Mutating a minibinder against a GAF domain-containing protein

Target sequence: MTKAQDYRLTNAQLEAIIGDETNLIANLSNAAALLFENLKDINWSGFYLFEEASGELVLGPFQGKVACIRIPVGRGVCGTAFQKKESLFVNDVHEFPGHIACDARSQSEIVIPLEKNGKIIGVLDIDAPIKARFDQEDQEHLETFVQLLLKNSSL

Starting binder: MEDFTIEELERYIEALQRYAKALSFIPPDTDVGGGVTQLERSIRLAAYIEKAQRILARKRAAQ

The two are predicted to dock like this:
């Protein structure tokens, strides 16, 4: 299957499985599982959620090996994408200034902000064990995926 | 969905059937989130599966 076919399948499954469910954690949990099942050449898919009390991103639902529990805003790929409110993909994580190496196998990464109604609540994070796994096509499809994910979720 | 390949339809159906099976172990009147009962969610999921199965059958017959 092509990359575009993987994403359209994943988006169709997400929409059907979420249905009318409004619980954010439940929807994030199934979203991480669908991405991990359907995307080729990834080793981690999951979420970091902003905790207002600490001002940090905190590990949310995910698939893959154990990960960093907390990421400061502005640090690493996730913290930078959150701070800038912009999607970001990195061809080689070891060349990214301030990279936080939670899993030594990860070589490339894509991060998509979770934003609804002008409020950013966290990020989607996907790691791959090969360099340059993600490009603009992945970013555009994952931005659509996040829009579908947040459509019915209560914030 | 009409332009999905046979492989895409098979994987779509498989994922939804796994979820439908998990739901079948919950009593029908149980609130499974947002005021939706297990039965209501199961019916909607079955409709998605049936639609995909009809498209898949047409594509297999045209092979």
């Amino acid at each position: 299957m092509t990359k575009a076919q993987d994403y359209r399948l994943t988006n169709a499954q997400l929409e059907a499985i979420i249905g009318d469910e409004t619980n954010l954690i439940a929807n994030l949990s199934n979203a991480a599982a669908l991405l991990f099942e359907n995307l080729k050449d990834i080793n981690w898919s999951g979420f970091y959620l902003f905790e207002e009390a600490s001002g940090e991103l905190v590990l949310g639902p995910f698939q893959g090996k154990v990960a960093c529990i907390r990421i400061p805003v502005g640090r690493g790929v996730c913290g930078t994408a959150f701070q800038k409110k912009e999607s970001l993909f990195v061809n080689d994580v070891h060349e990214f200034p301030g990279h936080i190496a939670c899993d030594a196998r990860s070589q490339s990464e894509i991060v998509i902000p979770l934003e609804k109604n002008g409020k950013i609540i966290g990020v989607l994070d996907i790691d791959a064990p090969i360099k340059a796994r993600f490009d603009q096509e992945d970013q555009e499809h994952l931005e659509t995926f996040v829009q579908l994910l947040l459509k019915n979720s209560s914030l | 969905m009409e332009d999905f390949t046979i492989e895409e339809l098979e994987r779509y159906i498989e994922a939804l059937q796994r979820y439908a099976k998990a739901l079948s172990f919950i009593p029908p009147d149980t609130d499974v989130g947002g005021g939706v009962t297990q039965l209501e969610r199961s019916i909607r999921l079955a409709a998605y599966i049936e639609k995909a199965q009809r498209i898949l059958a047409r594509k297999r017959a045209a092979q």

Every structure here, and every gain, loss or tie, is a computational estimate rather than a measurement.

1. Is the binder variant with Val32 to Ala and Arg41 to Lys predicted to bind more strongly than the starting design? Prediction: Yes, it appears to, and it becomes the incumbent. Loop position 32 only grazes target Glu21 with either side chain. In helix 2, position 41 trades a salt bridge with target Glu21 for a hydrogen bond to the backbone of target Ile17. Binder Arg11 also gains a salt bridge with target Asp6. Neither mutation can claim the gain alone.

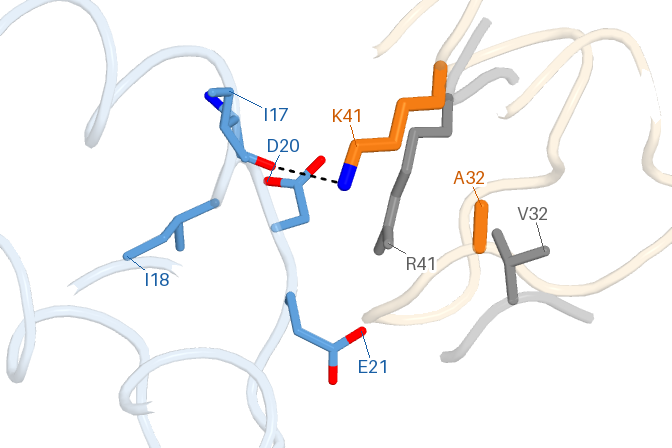
Arg41 to Lys and Val32 to Ala near target Ile17, Asp20 and Glu21, with old side chains gray, new ones orange and target residues blue. Here and below, any dashes link polar atoms that lie close in one sampled model; only those that persist from model to model count as bonds in the text.

2. With Glu8 to Tyr and Tyr48 to Phe, is predicted binding stronger or weaker than the incumbent's? Prediction: Much weaker. The variant cannot be placed reliably on the target. Glu8, in helix 1, lay against target Met1 and Gln5 and paired with target Arg8, while Tyr48 covered target Ala16. Losing the charge pair is a plausible cause, though the missing hydroxyl at 48 may contribute.

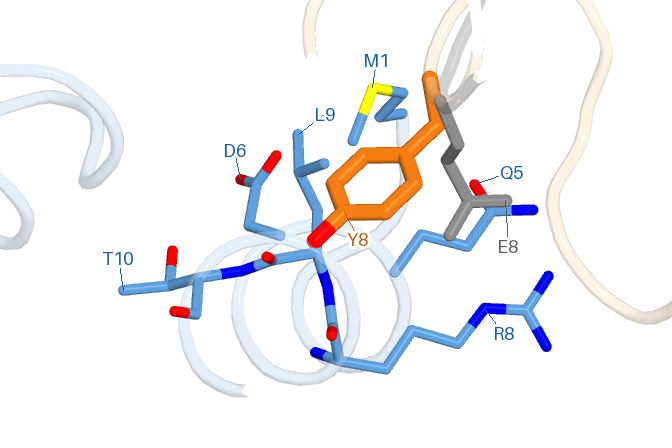
Glu8 to Tyr, overlaid on the earlier pose, near target Met1, Gln5 and Arg8.

3. Does Thr5 to Trp, with Leu16 to Ile and Gly33 to Ala, gain or lose predicted affinity? Prediction: It loses a great deal. Ile16 adds target Ile17 to its contact with target Ala16, but Trp5 remains peripheral and Ala33 loses glycine's light touch on target Asp20 and Glu21. The binder shifts, breaking the links from its Asp3 to target Arg8 and its Lys41 to target Ile17. An added local contact may not repay a disturbed pose.

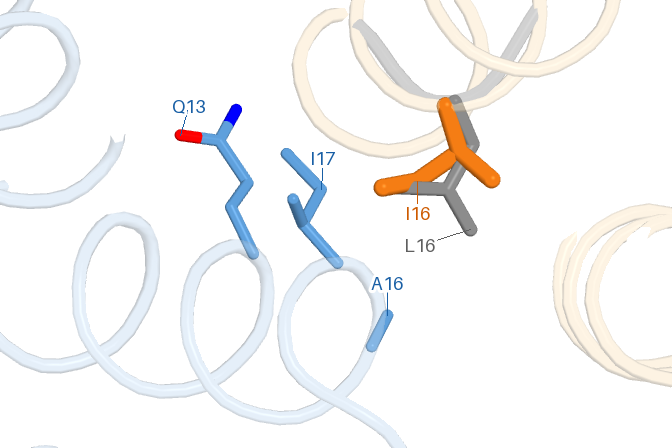
Leu16 to Ile beside target Gln13, Ala16 and Ile17.

4. Do Glu7 to Val, Ala15 to Leu and Lys41 to Arg give the target a stronger predicted partner? Prediction: Yes, and all three pass into the new incumbent. In helix 1, Ala15 reached only target Gln13, whereas Leu15 also reaches target Ile17 and Leu34. Val7 keeps the contact with target Met1, and Arg41 returns to target Glu21. Covering hydrophobic surface with leucine is a likely benefit, although it is not tested alone.

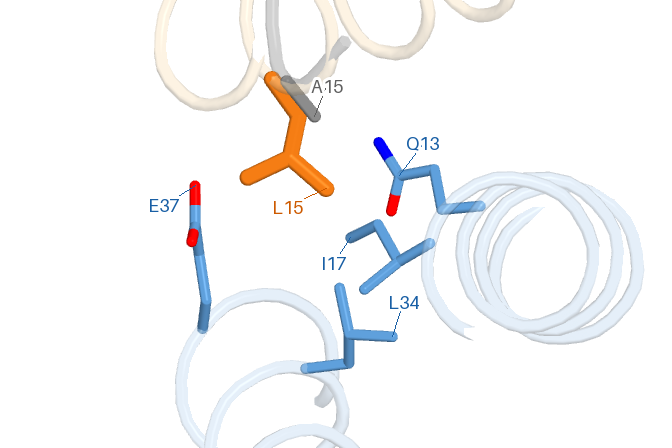
Ala15 to Leu among target Gln13, Ile17, Leu34 and Glu37.

5. How do Tyr12 to Phe and Glu14 to Asp alter the modelled interaction? Prediction: They diminish it, so the incumbent stays. Phe12 rests on target Leu9, Ala12 and Gln13 just as tyrosine does, and the shorter Asp14 withdraws from the like charge of target Glu37. These contacts do not explain the loss. The tyrosine hydroxyl may matter, or aspartate may destabilize helix 1.

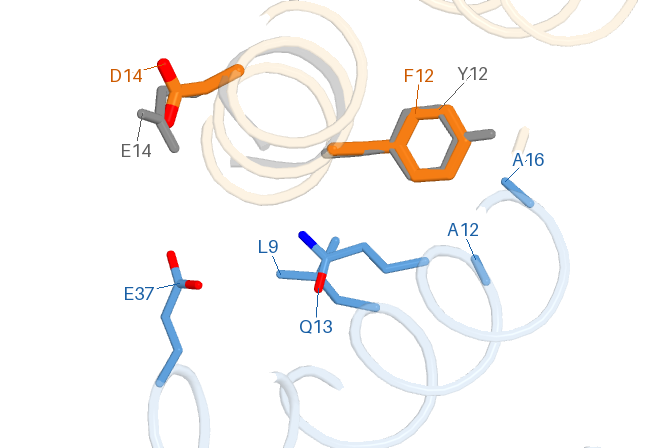
Tyr12 to Phe and Glu14 to Asp, with target Leu9, Ala12, Gln13 and Glu37.

6. Imagine a binder differing from the incumbent only by Leu15 to Tyr. How would its predicted affinity compare? Prediction: It is lower. Tyrosine keeps leucine's contacts and adds a hydrogen bond to target Glu37, but binder Arg11 loses its hydrogen bonds with target Gln13 and Asn38. The larger ring seems to gain its own bond at a neighbor's expense.

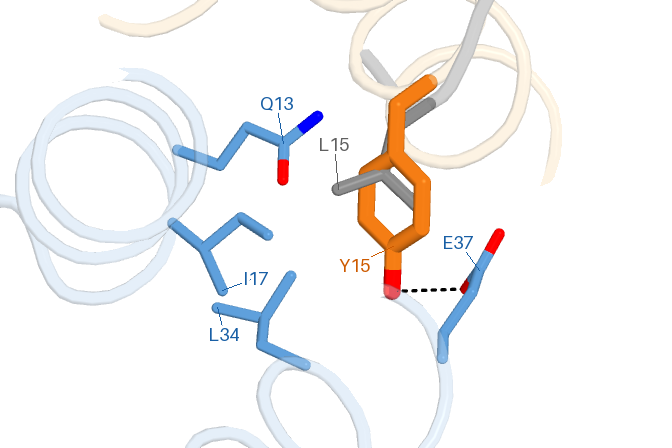
Leu15 to Tyr among target Gln13, Ile17, Leu34 and Glu37.

7. Is the variant with Arg18 to Glu, Val36 to Leu and Tyr48 to Trp predicted to bind more strongly? Prediction: No, it appears to bind more weakly. Leu36 sits more closely against target Asp20, and Trp48 extends from target Ala16 to target Glu15. However, reversing the charge at 18 removes a salt bridge with target Glu37, which may outweigh the extra contact.

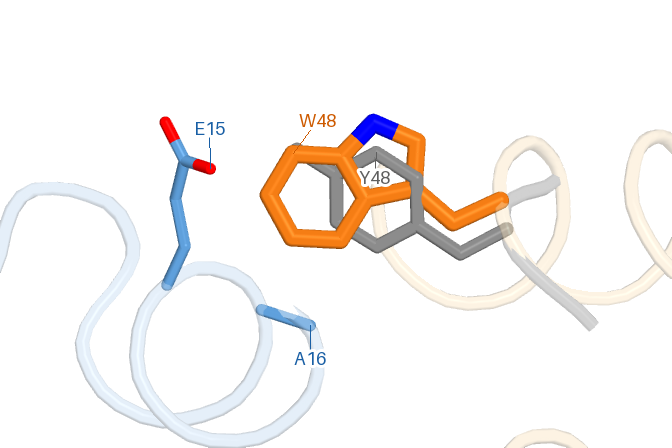
Tyr48 to Trp beside target Glu15 and Ala16.

8. Is stronger or weaker the word for predicted binding after Glu8 to Leu, Arg11 to Asn and Tyr12 to Thr? Prediction: Weaker, by far. No dependable complex emerges. Arg11 had lain along target Met1 and Leu9 while bonding with target Asp6, Gln13 and Asn38, and asparagine lacks its reach and charge. Position 8's acid and position 12's ring vanish too, so the blame cannot be divided.

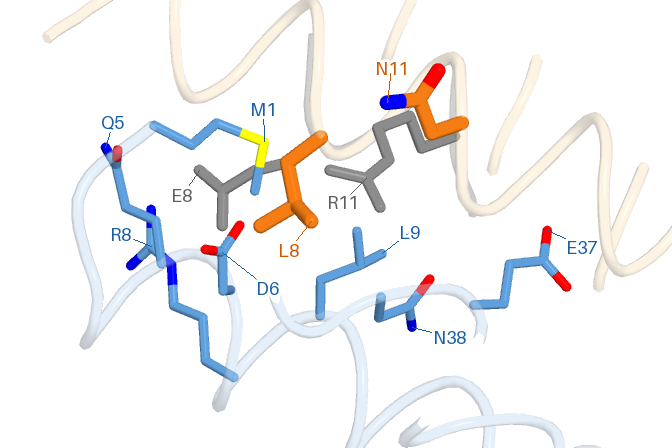
Arg11 to Asn and Glu8 to Leu, overlaid on the earlier pose, near target Asp6, Arg8, Leu9 and Asn38.

9. Do Phe4 to Leu and Thr5 to Gln bring a predicted gain or loss in affinity? Prediction: A large loss. In the opening loop, Phe4 spanned target Arg8, Leu9 and Ala12, but leucine misses Leu9. Gln5 stays marginal. Binder Tyr12 also leaves target Leu9, binder Asp3 loses its backbone hydrogen bond with target Arg8, and binder Arg11 parts from target Asp6. The ring may help seat this whole end of the binder.

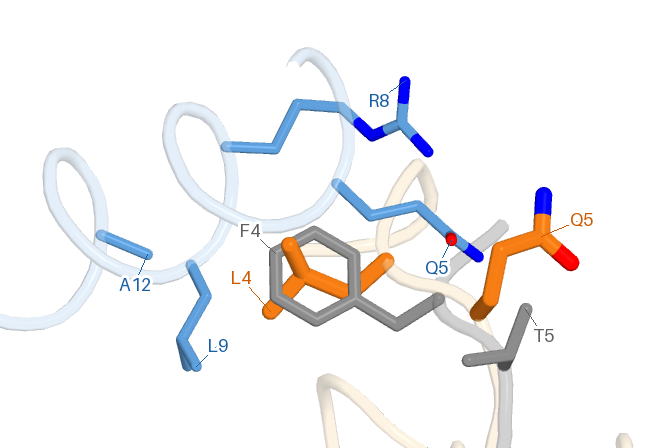
Phe4 to Leu and Thr5 to Gln beside target Gln5, Arg8, Leu9 and Ala12.

10. Would Arg11 to Asn, Tyr19 to Arg and Tyr48 to Phe be expected to make a stronger partner? Prediction: No, a far weaker one. Its position on the target is uncertain. Besides removing the Arg11 side chain, the variant puts a charge where Tyr19 covered hydrophobic target Ile17. Asn11 and Phe48 have each appeared in an earlier large loss, but never alone.

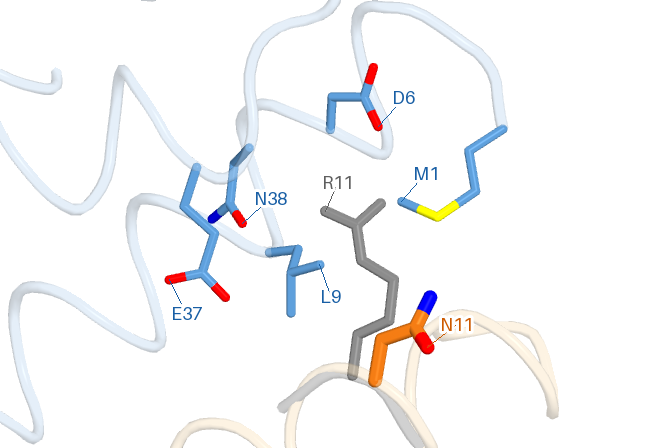
Arg11 to Asn, overlaid on the earlier pose, near target Met1, Asp6, Leu9 and Asn38.

11. What does Gln38 to Arg do to the modelled interaction? Prediction: It leaves it about the same, and the incumbent is kept. Neither side chain at this helix 2 position holds a lasting contact with the target, which probably explains the tolerance. Binder Arg41 switches from target Glu21 to the backbone of target Ile17, with no net benefit to the variant.

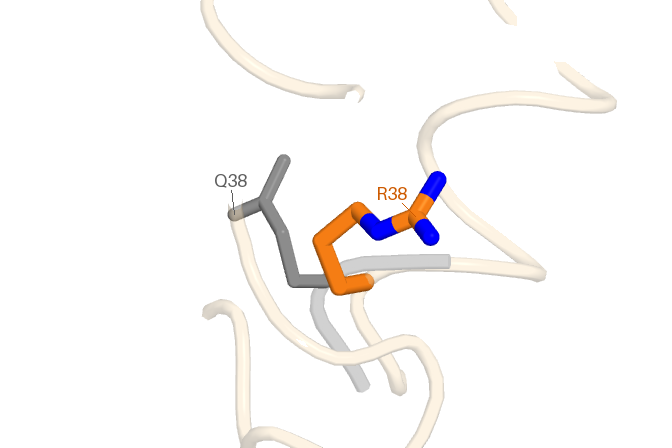
Gln38 to Arg, with no target residue near enough to draw.

12. Suppose the incumbent takes Asp3 to Glu and Tyr12 to His. How does its predicted affinity compare? Prediction: It is lower. Glu3 keeps the backbone hydrogen bond with target Arg8, and His12 still meets target Leu9, Ala12 and Gln13. Binder Arg11, however, loses its bond with target Gln13. A smaller, more polar ring may support this patch less well.

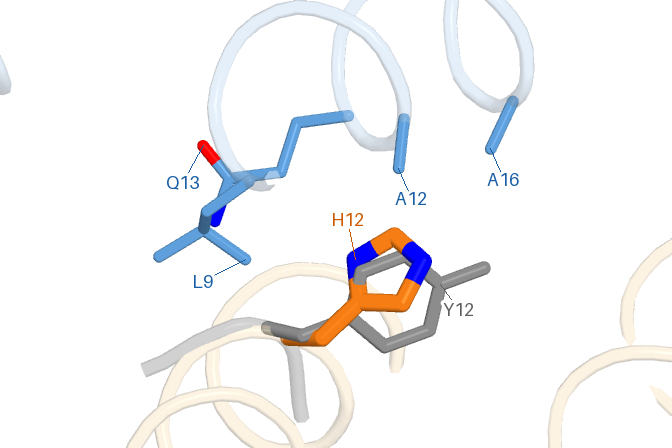
Tyr12 to His beside target Leu9, Ala12 and Gln13.

13. Are Tyr12 to Ile, Arg18 to Asn and Arg44 to Asn predicted to strengthen binding? Prediction: No, binding appears much weaker. The binder finds no trustworthy placement. The arginines had formed salt bridges with target Glu37 and Asp20, respectively, which neutral asparagine cannot replace. Losing these along with the ring at 12 probably removes too much support.

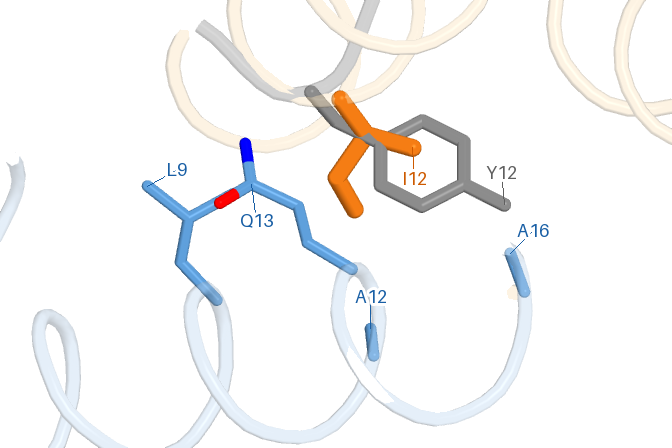
Tyr12 to Ile with target Leu9, Ala12, Gln13 and Ala16.

14. Stronger or weaker: which describes predicted binding with Arg11 to Glu, Tyr12 to Leu and Tyr19 to Ile? Prediction: Far weaker. The modelled arrangement is again unreliable. Glu11 would bring a negative charge toward target Asp6, formerly arginine's partner, while the smaller residues at 12 and 19 may cover target Leu9 and Ile17 less fully.

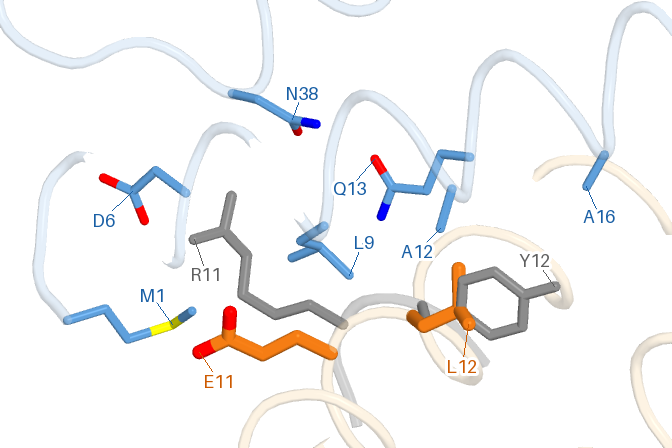
Arg11 to Glu and Tyr12 to Leu near target Asp6, Leu9, Gln13 and Asn38.

15. Does Arg41 to Lys alone lose or gain predicted affinity? Prediction: It gains, giving a new incumbent. The salt bridge with target Glu21 again gives way to a hydrogen bond with the backbone of target Ile17. Lysine may fit that spot better, since arginine makes such a bond in variant 11 without an overall gain. The result also suggests that variant 4 improves through Val7, Leu15 or both, despite its arginine.

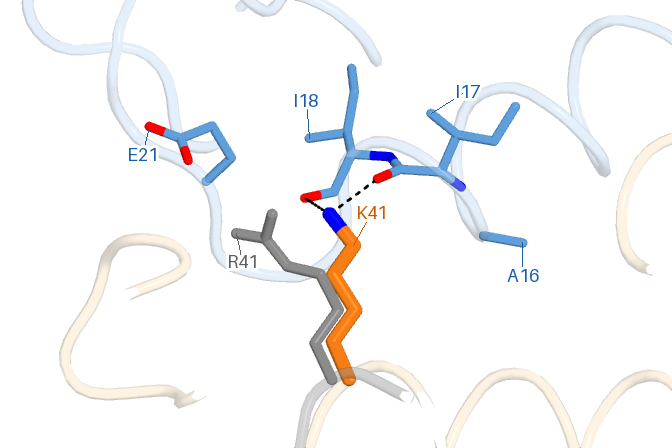
Arg41 to Lys near target Ile17, Ile18 and Glu21.

16. Do Glu8 to Thr, Tyr12 to Trp and Lys41 to Leu yield a stronger predicted partner? Prediction: No, a much weaker one. No credible docking is found. Threonine cannot form a salt bridge with target Arg8, leucine's side chain cannot hydrogen-bond to target Ile17, and tryptophan may crowd the tyrosine's site. Any of these could be responsible.

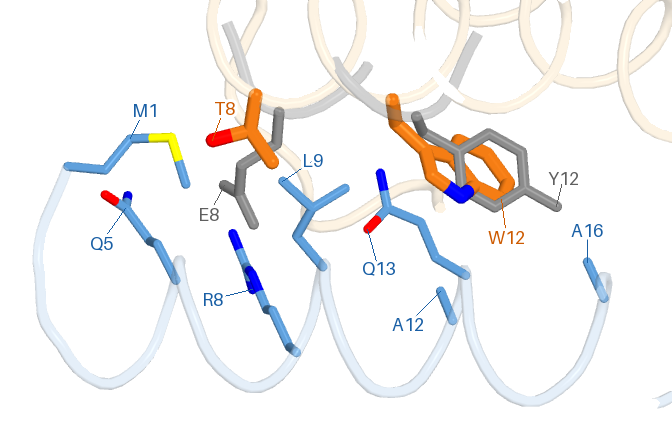
Tyr12 to Trp and Glu8 to Thr, overlaid on the earlier pose, near target Arg8, Leu9, Ala12 and Gln13.

17. How do Phe4 to Leu, Val7 to Glu and Val36 to Ile change the modelled interaction? Prediction: It is greatly diminished. Leu4 retains only target Arg8, Glu7 still touches target Met1, and Ile36 eases away from target Asp20. As in variant 9, binder Asp3 loses its bond with target Arg8 and binder Tyr12 leaves target Leu9. The repetition points toward the loss of Phe4 as a cause.

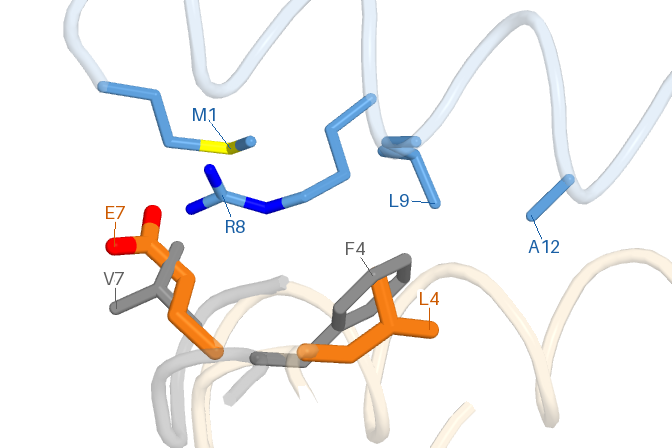
Phe4 to Leu and Val7 to Glu beside target Met1, Arg8, Leu9 and Ala12.

18. Picture the incumbent with Asp3 to Gln, Glu8 to Asn and Gly33 to Ala. Where would its predicted affinity fall? Prediction: Far lower. Its binding mode is unresolved. The mutations neutralize acids beside target Arg8, plausibly weakening the attraction there. Ala33, also present in variant 3, may additionally restrict the loop.

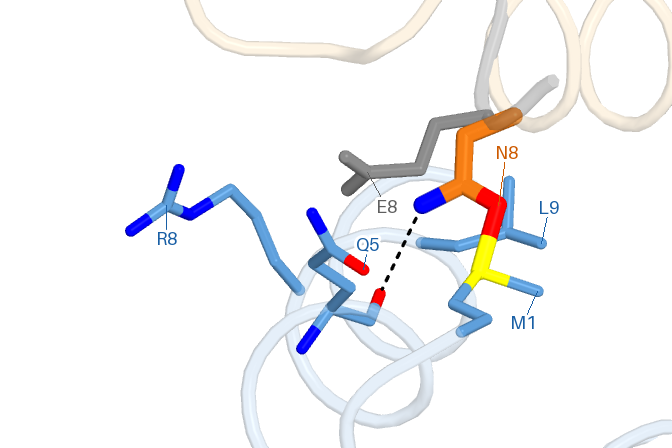
Glu8 to Asn, overlaid on the earlier pose, near target Met1, Gln5, Arg8 and Leu9.

The best design is variant 15, which carries Glu7 to Val, Ala15 to Leu, Val32 to Ala and Arg41 to Lys. It is predicted to bind far better than the start, with a confidently modelled interface.

Final binder: MEDFTIVELERYIELLQRYAKALSFIPPDTDAGGGVTQLEKSIRLAAYIEKAQRILARKRAAQ

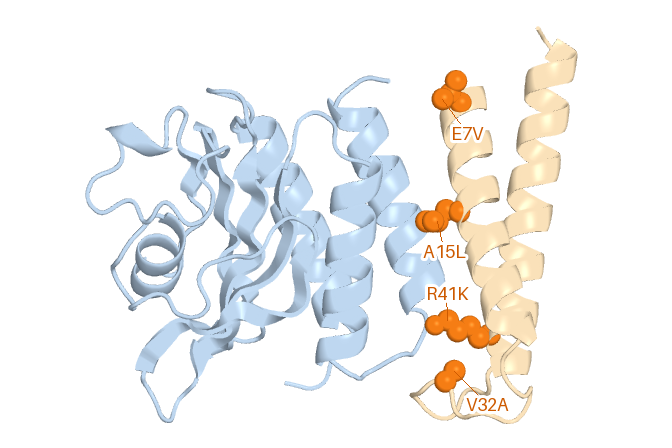
The final complex, with the target pale blue, the binder pale orange and side chains that differ from the start as orange spheres.

The predictions favor a binder that covers the target's helical stretch from Leu9 to Ile17 with well-fitted hydrophobic side chains and meets the surrounding charges with opposite ones. On the binder, that means Phe4 and Tyr12 over target Leu9 and Ala12, Leu15 against target Gln13 and Leu34, Tyr19 on target Ile17, and Tyr48 on target Ala16. It also means an acid at binder position 8 for target Arg8, and arginines at 11, 18 and 44 for target Asp6, Glu37 and Asp20. At binder position 41, lysine reaching the target backbone is preferred to arginine.

The predictions discourage enlarging binder Leu15 to tyrosine, shrinking Phe4, replacing Tyr12 or Gly33, and removing the paired charges, while binder position 38 tolerates arginine. The evidence is most direct at positions 15, 38 and 41, where single mutations are tested; the other preferences are inferred from mutations made together.